The target is an HTH arsR-type domain-containing protein from Thermococcaceae.

Target sequence: MEELKEIMKSHILGNPVRLGIMIFLLPRRKAPFSQIQKVLDLTPGNLDSHIRVLERNGLVKTYKVIADRPRTVVEITDFGMEEAKRFLSSLKAVIDGLDL

Starting binder sequence: MNEELLKEGTKEGLKYAGDNEDLQNAIYNLMDIVADKDLKYLEEYGSELVNDPQIQKEYGVDKKTLEKIVNHAKSVYKKMQ

This is the structural model for those sequences.
Amino acid sequence: MEELKEIMKSHILGNPVRLGIMIFLLPRRKAPFSQIQKVLDLTPGNLDSHIRVLERNGLVKTYKVIADRPRTVVEITDFGMEEAKRFLSSLKAVIDGLDL
Amino acid sequence: MNEELLKEGTKEGLKYAGDNEDLQNAIYNLMDIVADKDLKYLEEYGSELVNDPQIQKEYGVDKKTLEKIVNHAKSVYKKMQ
Repeated sequence: MEELKEIMKSHILGNPVRLGIMIFLLPRRKAPFSQIQKVLDLTPGNLDSHIRVLERNGLVKTYKVIADRPRTVVEITDFGMEEAKRFLSSLKAVIDGLDL
Repeated sequence: MNEELLKEGTKEGLKYAGDNEDLQNAIYNLMDIVADKDLKYLEEYGSELVNDPQIQKEYGVDKKTLEKIVNHAKSVYKKMQ
């Protein structure tokens, strides 16, 4: 039950949208805001709100680039990778105990 | 042509932001939506920026500034039509 308590403490990553963003970024390291928006089917305002929370907590960073068009790039930090993996490991342990 | 309109529109929009990173991010996000020609999301994001007092508080700006940024993005959208 320690893993369940860890999941319940995780108010940042316990949000399904923010967890989805972190899972999307784990194998990619970084992605444009517009790509995250479209793949996860989020409104721009909803995504912006969640990215702010993630960045304030050090889980991602954002920066601006201009290439073919202006973009905000969202990049998972090393700390964010560690925190996401810890949360997912706890979730996996709980799921394994449920015998689904 | 559309690439140049987007680059110039972004530069002009950033004049409203100065050193305010929240406004800079909003301008980049608005211009990215304009580049996708997604009028539905342009109007939705614009309304969220202008009509949410919590955004005014978090960004440290008034509604008038947010209206200028959104109207600027809409003007770039119109030029691309």

All structures and binding outcomes here are computed predictions, and none has been tested by experiment.

Is G13A in the binder predicted to be a gain-of-affinity substitution? No, modelled affinity is about the same as for the reference, meaning the best design so far, here the starting one. Neither glycine nor alanine at this helix 1 position makes a steady contact with the target, so the added methyl group probably has little to offer. Binder T10 comes away from target P70 with no evident net cost. The reference stays.

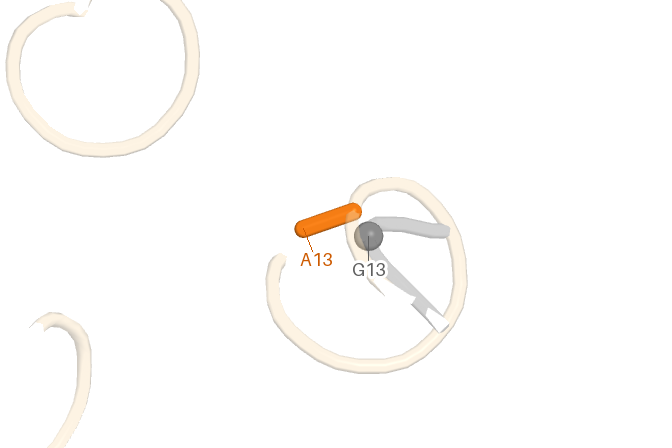
G13A has no target residue near enough to draw; in the close-ups, old side chains are gray, new ones orange and target residues blue. These views use one predicted model apiece and draw its polar contacts as dashes; the text follows the consensus of the predictions, so the two can differ.

What happens to predicted binding in the Y45G+Y59E mutant? It goes down, and both mutations are dropped. In the reference, binder Y45 in helix 3 rests against target P44, and binder Y59 in helix 4 against target R52. The mutant has no reliable bound arrangement, so its contacts cannot be read. Losing broad aromatic surfaces is a plausible cause, but the two effects cannot be separated.

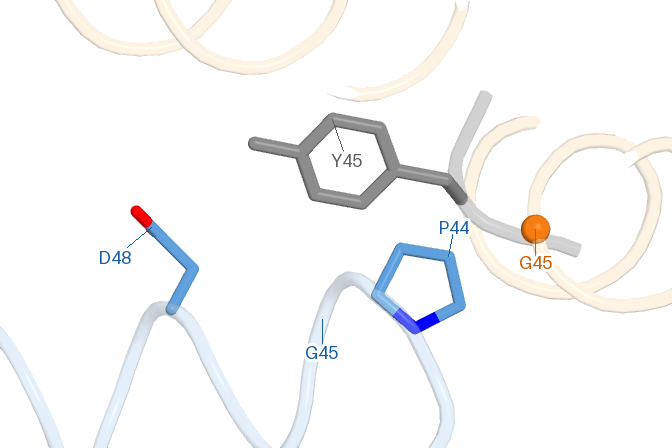
Y45G beside target P44, G45 and D48.

Does N25K sacrifice predicted binding strength? No, modelled strength improves. Binder N25, in helix 2, hydrogen-bonds to target K64. The lysine instead forms a salt bridge with target E55 and a hydrogen bond with target T62. Its length and positive charge probably let it use an acidic partner that asparagine could not. Binder T10 again leaves target P70. N25K is carried forward into the new reference.

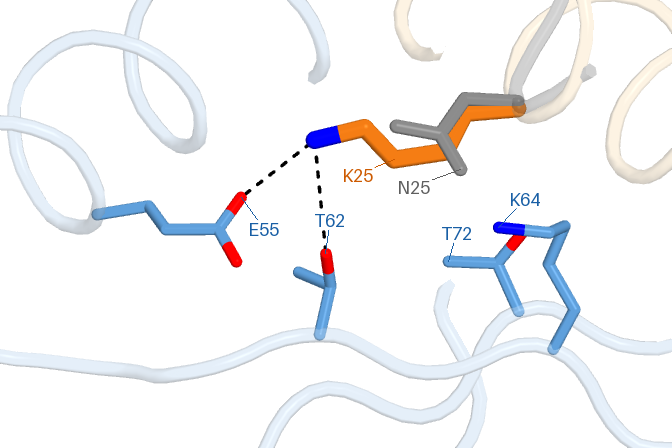
N25K with target E55, T62, K64 and T72.

True or false: is E3K predicted to strengthen binding to the target? True, computed binding improves, and E3K joins the reference. Binder E3 in helix 1 lies against target D68, acid against acid, whereas K3 only grazes it. With no salt bridge formed, relief of charge repulsion is the likelier explanation. The interface also adjusts: binder K25 gains a backbone hydrogen bond with target T72, binder Y28 reaches target V65 and binder E58 meets target R52, while binder K7 leaves target I66.

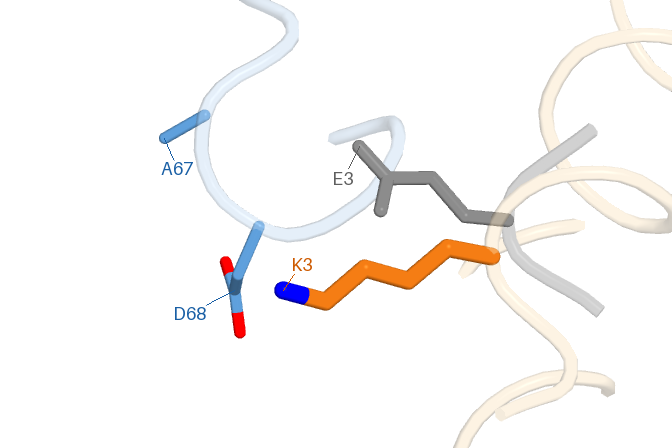
E3K near target A67 and D68.

What binding outcome is expected for D32R+I55Y relative to the reference? Binding is likely much impaired, and the reference stands. Binder D32 in helix 2 hydrogen-bonds to target S34 and forms salt bridges with target R69 and R71, while binder I55 in helix 4 only brushes target G45. No dependable pose emerges for the mutant. Placing arginine among arginines would turn attraction into repulsion, which makes D32R the natural suspect, though the bulkier Y55 may contribute.

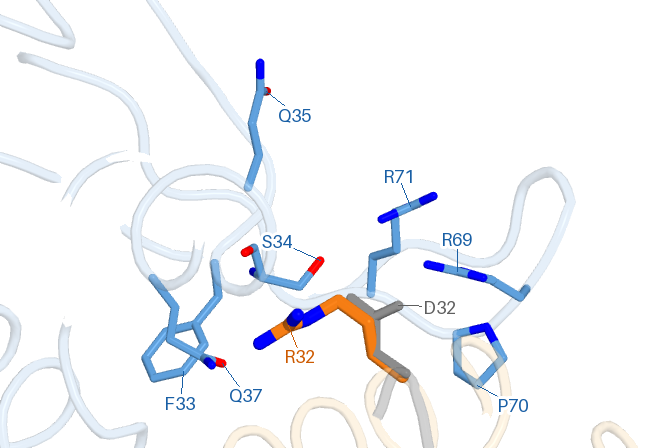
D32R, laid onto the reference pose, among target F33, S34, R69, P70 and R71.

What's the predicted effect of Y28D+Y45W on binding? Negative, and strongly so; neither mutation is kept. Binder Y28 in helix 2 covers target K64, V65, I66, P70 and R71. Binder Y45 lies over target P44 and G45 and hydrogen-bonds to target D48. The mutant cannot be placed on the target with any certainty. A small, charged aspartate seems a poor cover for the largely nonpolar surface under Y28, and tryptophan may not fit where Y45 does.

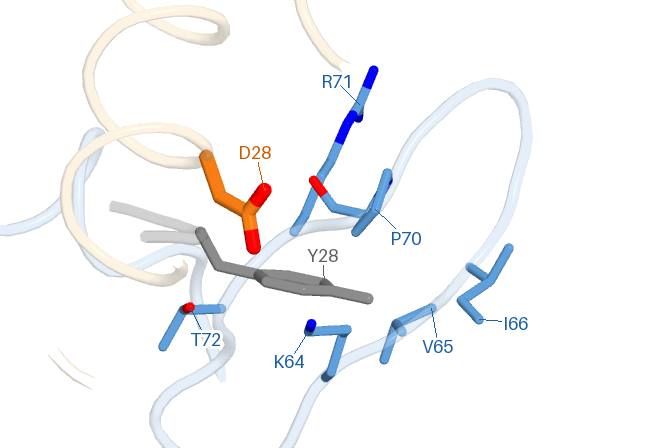
Y28D facing target K64, V65, I66, P70 and R71.

Is Y28F+E44Q expected to bring a gain of affinity? Yes, predicted affinity improves, and both mutations enter the reference. Binder F28 keeps the ring against target K64, I66, P70 and R71, though no longer V65, suggesting that the tyrosine hydroxyl is dispensable. In helix 3, binder E44 hardly reaches target T43, whereas neutral Q44 settles against it. Either the more hydrophobic ring or the closer fit at T43 could account for the gain.

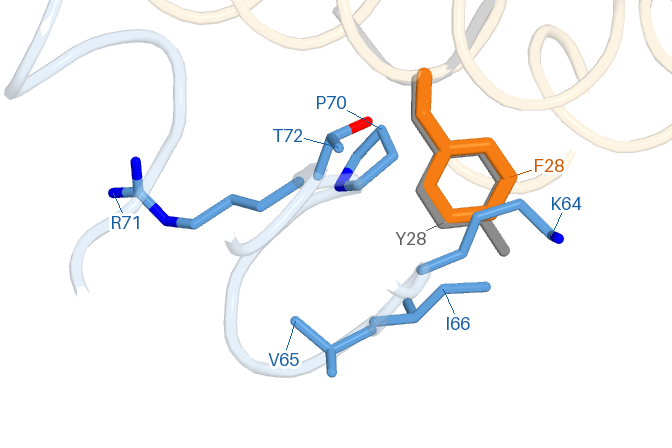
Y28F against target K64, I66, P70 and R71.

What happens to modelled binding in the Y41D+E58D mutant? It goes up, and this mutant becomes the reference. Binder Y41 in helix 3 simply leans on target P44. Aspartate keeps that contact and adds a hydrogen bond to target Q37 and a salt bridge to target K38. That lysine also trades binder D36 for binder D38 as a partner. In helix 4, binder D58 does what E58 did, touching target R52 and pairing with target R56. The new polar contacts point toward Y41D, although it is not tested alone.

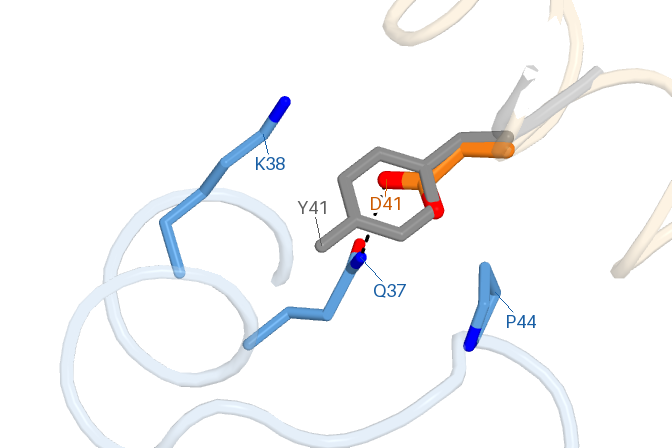
Y41D with target Q37, K38 and P44.

Does K25N+F28M sacrifice binding strength in the prediction? Yes, a great deal of it, so the reference is unchanged. Binder N25 returns to a hydrogen bond with target K64, giving up the lysine's links to target E55, T62 and T72. Binder M28 touches the same residues as F28, though a flexible chain may cover them less well than a ring. Salt bridges from binder E21 to target K64 and binder D32 to target R71 also vanish. The loss agrees with the earlier benefit of N25K, but methionine's share is unknown.

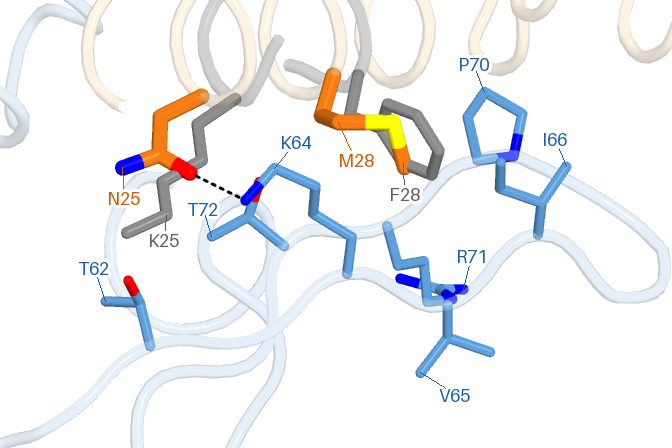
F28M and K25N with target T62, K64, I66, P70, R71 and T72.

True or false: does D22E strengthen predicted binding? False; computed binding is essentially unchanged, and D22 stays. This helix 2 aspartate of the binder lies against target R52 and forms a salt bridge with it. The longer glutamate loses that pairing and sits near the like charge of target E55. The contacts would suggest a penalty, so they do not explain the even result.

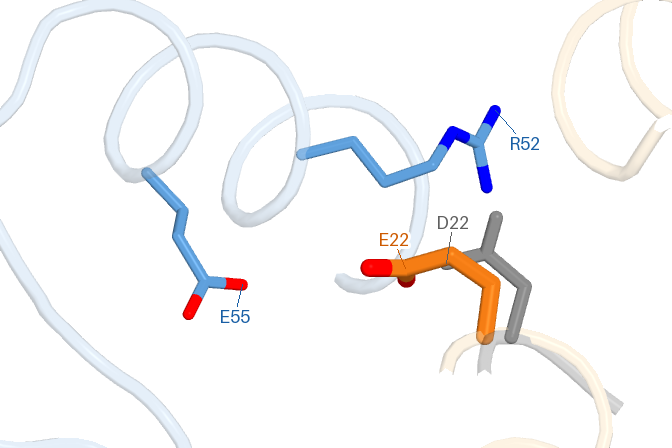
D22E near target R52 and E55.

How is E48G expected to bind relative to the reference? It is likely far weaker, and is set aside. Binder E48 in helix 3 hydrogen-bonds to target T43 and to the backbone of target G45, against which it also rests. Glycine makes no lasting contact. Binder I33 and D41 both lose target P44, and D41 loses its hydrogen bond to target Q37, despite some new contacts elsewhere. The glutamate probably anchors this region by accepting hydrogen bonds at the start of a target helix, and glycine may also loosen the binder's own helix.

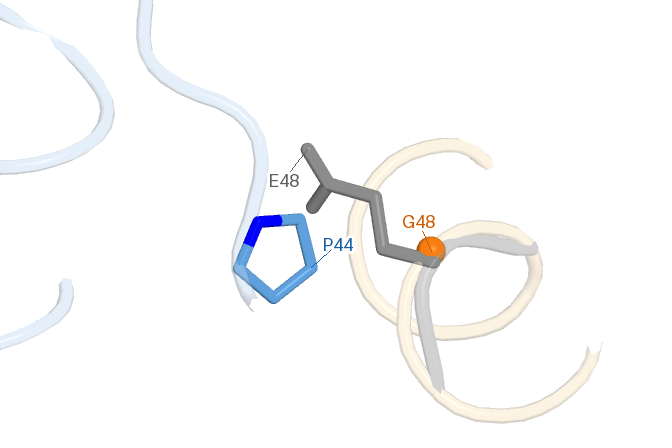
E48G near target P44, with the old binder laid onto the new pose.

What's the modelled effect of F28W on binding? Negative, by a wide margin, so F28 remains. Binder W28 still touches target K64, I66 and P70 but loses R71. Binder E21 and Q24 both let go of target K64, while binder K3 and L6 move against target D68 and P70. The larger ring seems to shift the binder out of its fit, suggesting that this site suits a single six-membered ring.

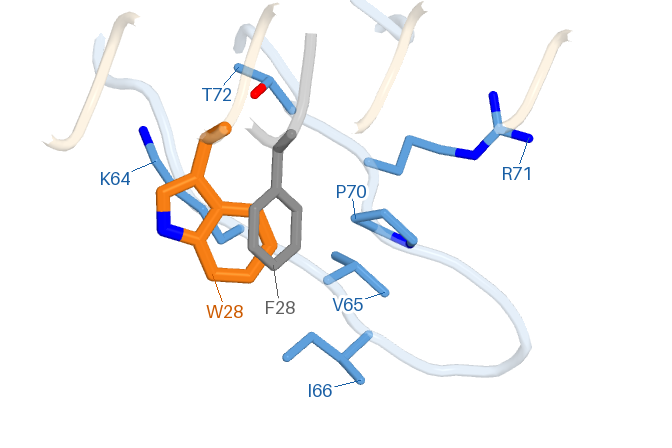
F28W beside target K64, I66, P70 and R71.

Is A35P a gain-of-affinity substitution in the model? No, it sharply reduces predicted affinity and is not kept. Both alanine and proline at this binder position, late in helix 2, rest on target R69, and binder L6 gains a contact with target P70. The contacts do not account for the drop. Proline lacks the backbone NH that a helix needs, so it may disturb the segment carrying binder D32 and D36.

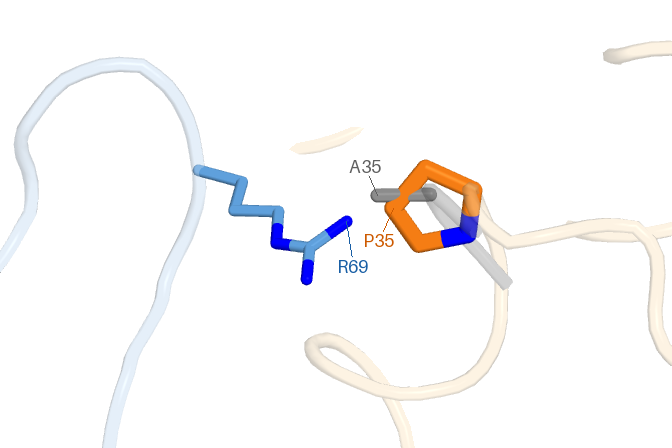
A35P next to target R69.

What happens to expected binding in the F28D+Y45F mutant? It falls steeply, and the reference holds. The mutant yields no trustworthy complex. Aspartate at binder position 28 removes the ring that covers target K64, I66, P70 and R71, and phenylalanine at binder position 45 lacks the hydroxyl that bonds to target D48. Both mutants carrying D28 fare badly, but each also alters Y45, so the blame cannot be divided.

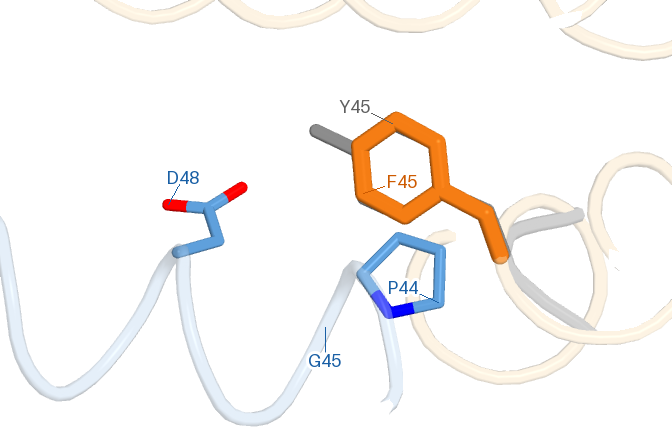
Y45F, laid onto the reference pose, with target P44, G45 and D48.

Is N29F+D38W predicted to sacrifice binding strength? Yes, heavily, and both mutations are discarded. Binder N29 in helix 2 touches target F33 and hydrogen-bonds to target T72; phenylalanine keeps F33 and reaches target P44 but cannot make that bond. In the loop after helix 2, binder D38 pairs with target K38, whereas tryptophan merely lies against it and target S34. Binder Q24, K25 and F28 each lose contact or bonding with target K64 or R71. Added bulk apparently fails to repay the lost polar interactions.

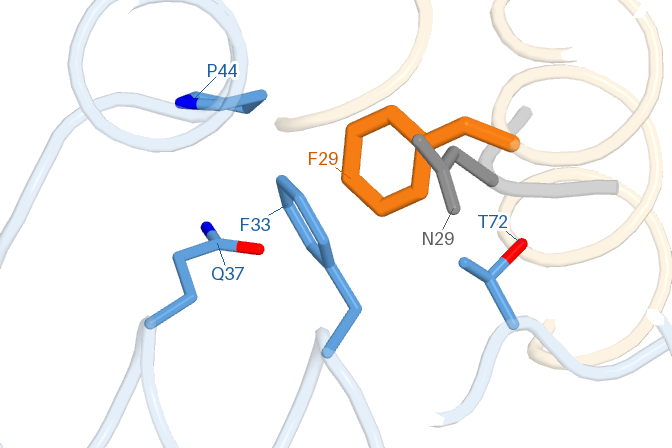
N29F among target F33, Q37, P44 and T72.

True or false: is Y45R expected to strengthen binding? False; predicted binding gets much weaker, and Y45 is retained. The binder's arginine abandons target P44, G45 and D48 for a salt bridge with target D41 and a hydrogen bond to the backbone of target L42. The rest of the interface shifts too. Binder K25 swaps target E55 for D48 and approaches the like charge of target R52, while binder D22 comes unfavorably near target D48. This single mutation suggests that the tyrosine helps hold the binder in register.

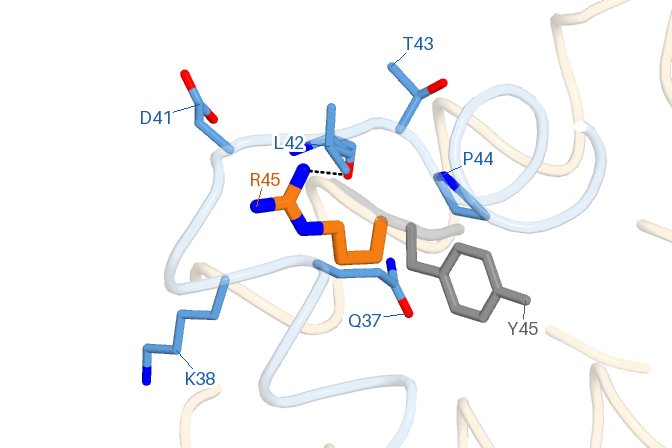
Y45R near target D41, L42 and P44, with the old binder laid onto the new pose.

What outcome is expected for M31L+A35E relative to the reference? Binding is likely severely impaired, so the reference is kept. In helix 2, binder M31 rests on target P70, while L31 instead makes a backbone hydrogen bond with target R69. Binder E35 goes beyond alanine's simple contact with R69 to form salt bridges with target R69 and R71, but it also nears acidic target D68. Binder E21 and Q24 lose target K64. Repulsion, lost packing or the shift itself may outweigh the new salt bridges.

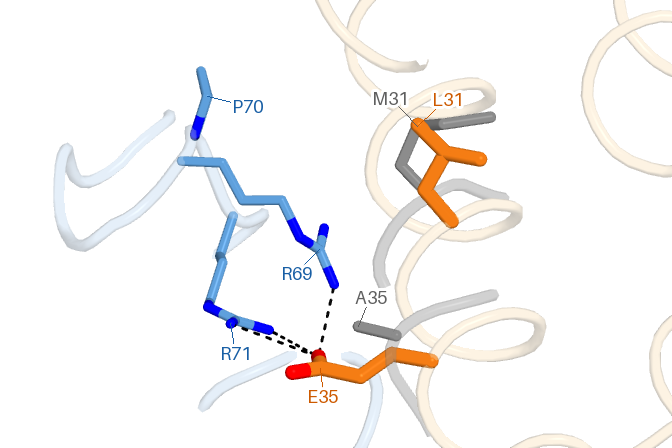
A35E and M31L with target R69, P70 and R71.

What's the computed effect of D32E+Y59L on binding? Negative, and markedly so; neither is adopted. Binder E32 keeps a hydrogen bond to target S34 and adds bonds to the backbone of target S34 and T72, but loses the salt bridges to target R69 and R71. Binder L59 scarcely reaches target D48 and R52, which the tyrosine respectively hydrogen-bonds to and lies against. Binder E21 and D22 lose their salt bridges to target K64 and R52. Side-chain length may matter as much as charge at position 32, though Y59L could also explain the drop.

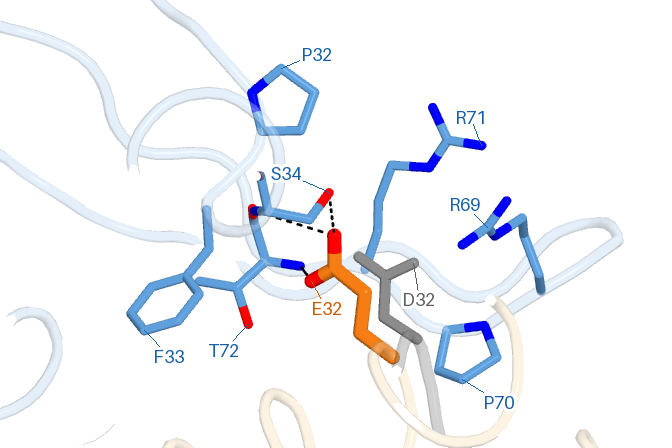
D32E among target S34, R69, P70, R71 and T72.

Is I33F+Y45V predicted to give a gain of affinity? No, modelled affinity is greatly reduced, and the reference stays. Binder I33 in helix 2 sits on target P44, but phenylalanine there lies against target S34, Q37 and K38 instead. Binder V45 only skims target Q37 and P44 and cannot hydrogen-bond to target D48. Binder D41 also loses Q37 and P44. Together the mutations appear to dismantle the packing around the target's proline.

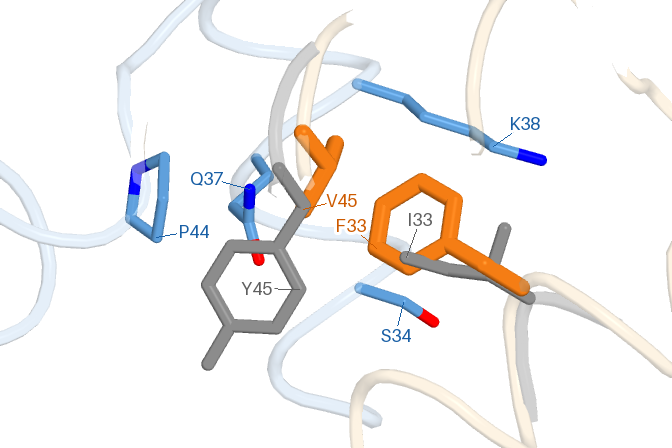
Y45V and I33F with target S34, Q37, K38 and P44, the old binder laid onto the new pose.

The best design overall is the reference established by Y41D+E58D, carrying E3K+N25K+Y28F+Y41D+E44Q+E58D. It is predicted to bind far better than the starting design, and its interface is modelled with confidence.

Final binder sequence: MNKELLKEGTKEGLKYAGDNEDLQKAIFNLMDIVADKDLKDLEQYGSELVNDPQIQKDYGVDKKTLEKIVNHAKSVYKKMQ

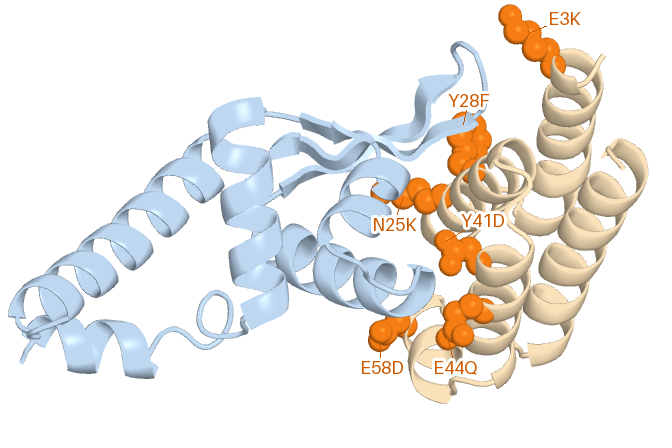
The final complex, with the target pale blue, the binder pale orange and side chains that differ from the start as orange spheres.

The predictions favor a binder whose helices 2 and 3 carry the interface, with support from helix 4. In helix 2, they favor phenylalanine at binder position 28 over target K64, I66, P70 and R71, and lysine at 25 reaching target E55 and T62. The best design also keeps a small polar residue at 29 for target T72, methionine at 31 on target P70, and a short acid at 32 for target S34, R69 and R71, although these are only changed in pairs.

Around target T43, P44 and G45, the favored binder residues are isoleucine at 33, glutamine at 44, glutamate at 48 and tyrosine at 45, where every mutant with a replacement fares worse. Binder acids at 38 and 41 face target K38, while D58 and Y59 meet target R56, R52 and D48. Binder positions 13 and 22 tolerate the conservative changes tried.

The predictions argue against an acid at binder position 3 beside target D68, tryptophan at 28, proline at 35, arginine at 45 and glycine at 48. Less directly, they disfavor aspartate at 28, arginine at 32 and bulky aromatics at 29, 33 and 38. A new salt bridge or extra packing does not appear to pay when it displaces the interactions already holding the binder in place.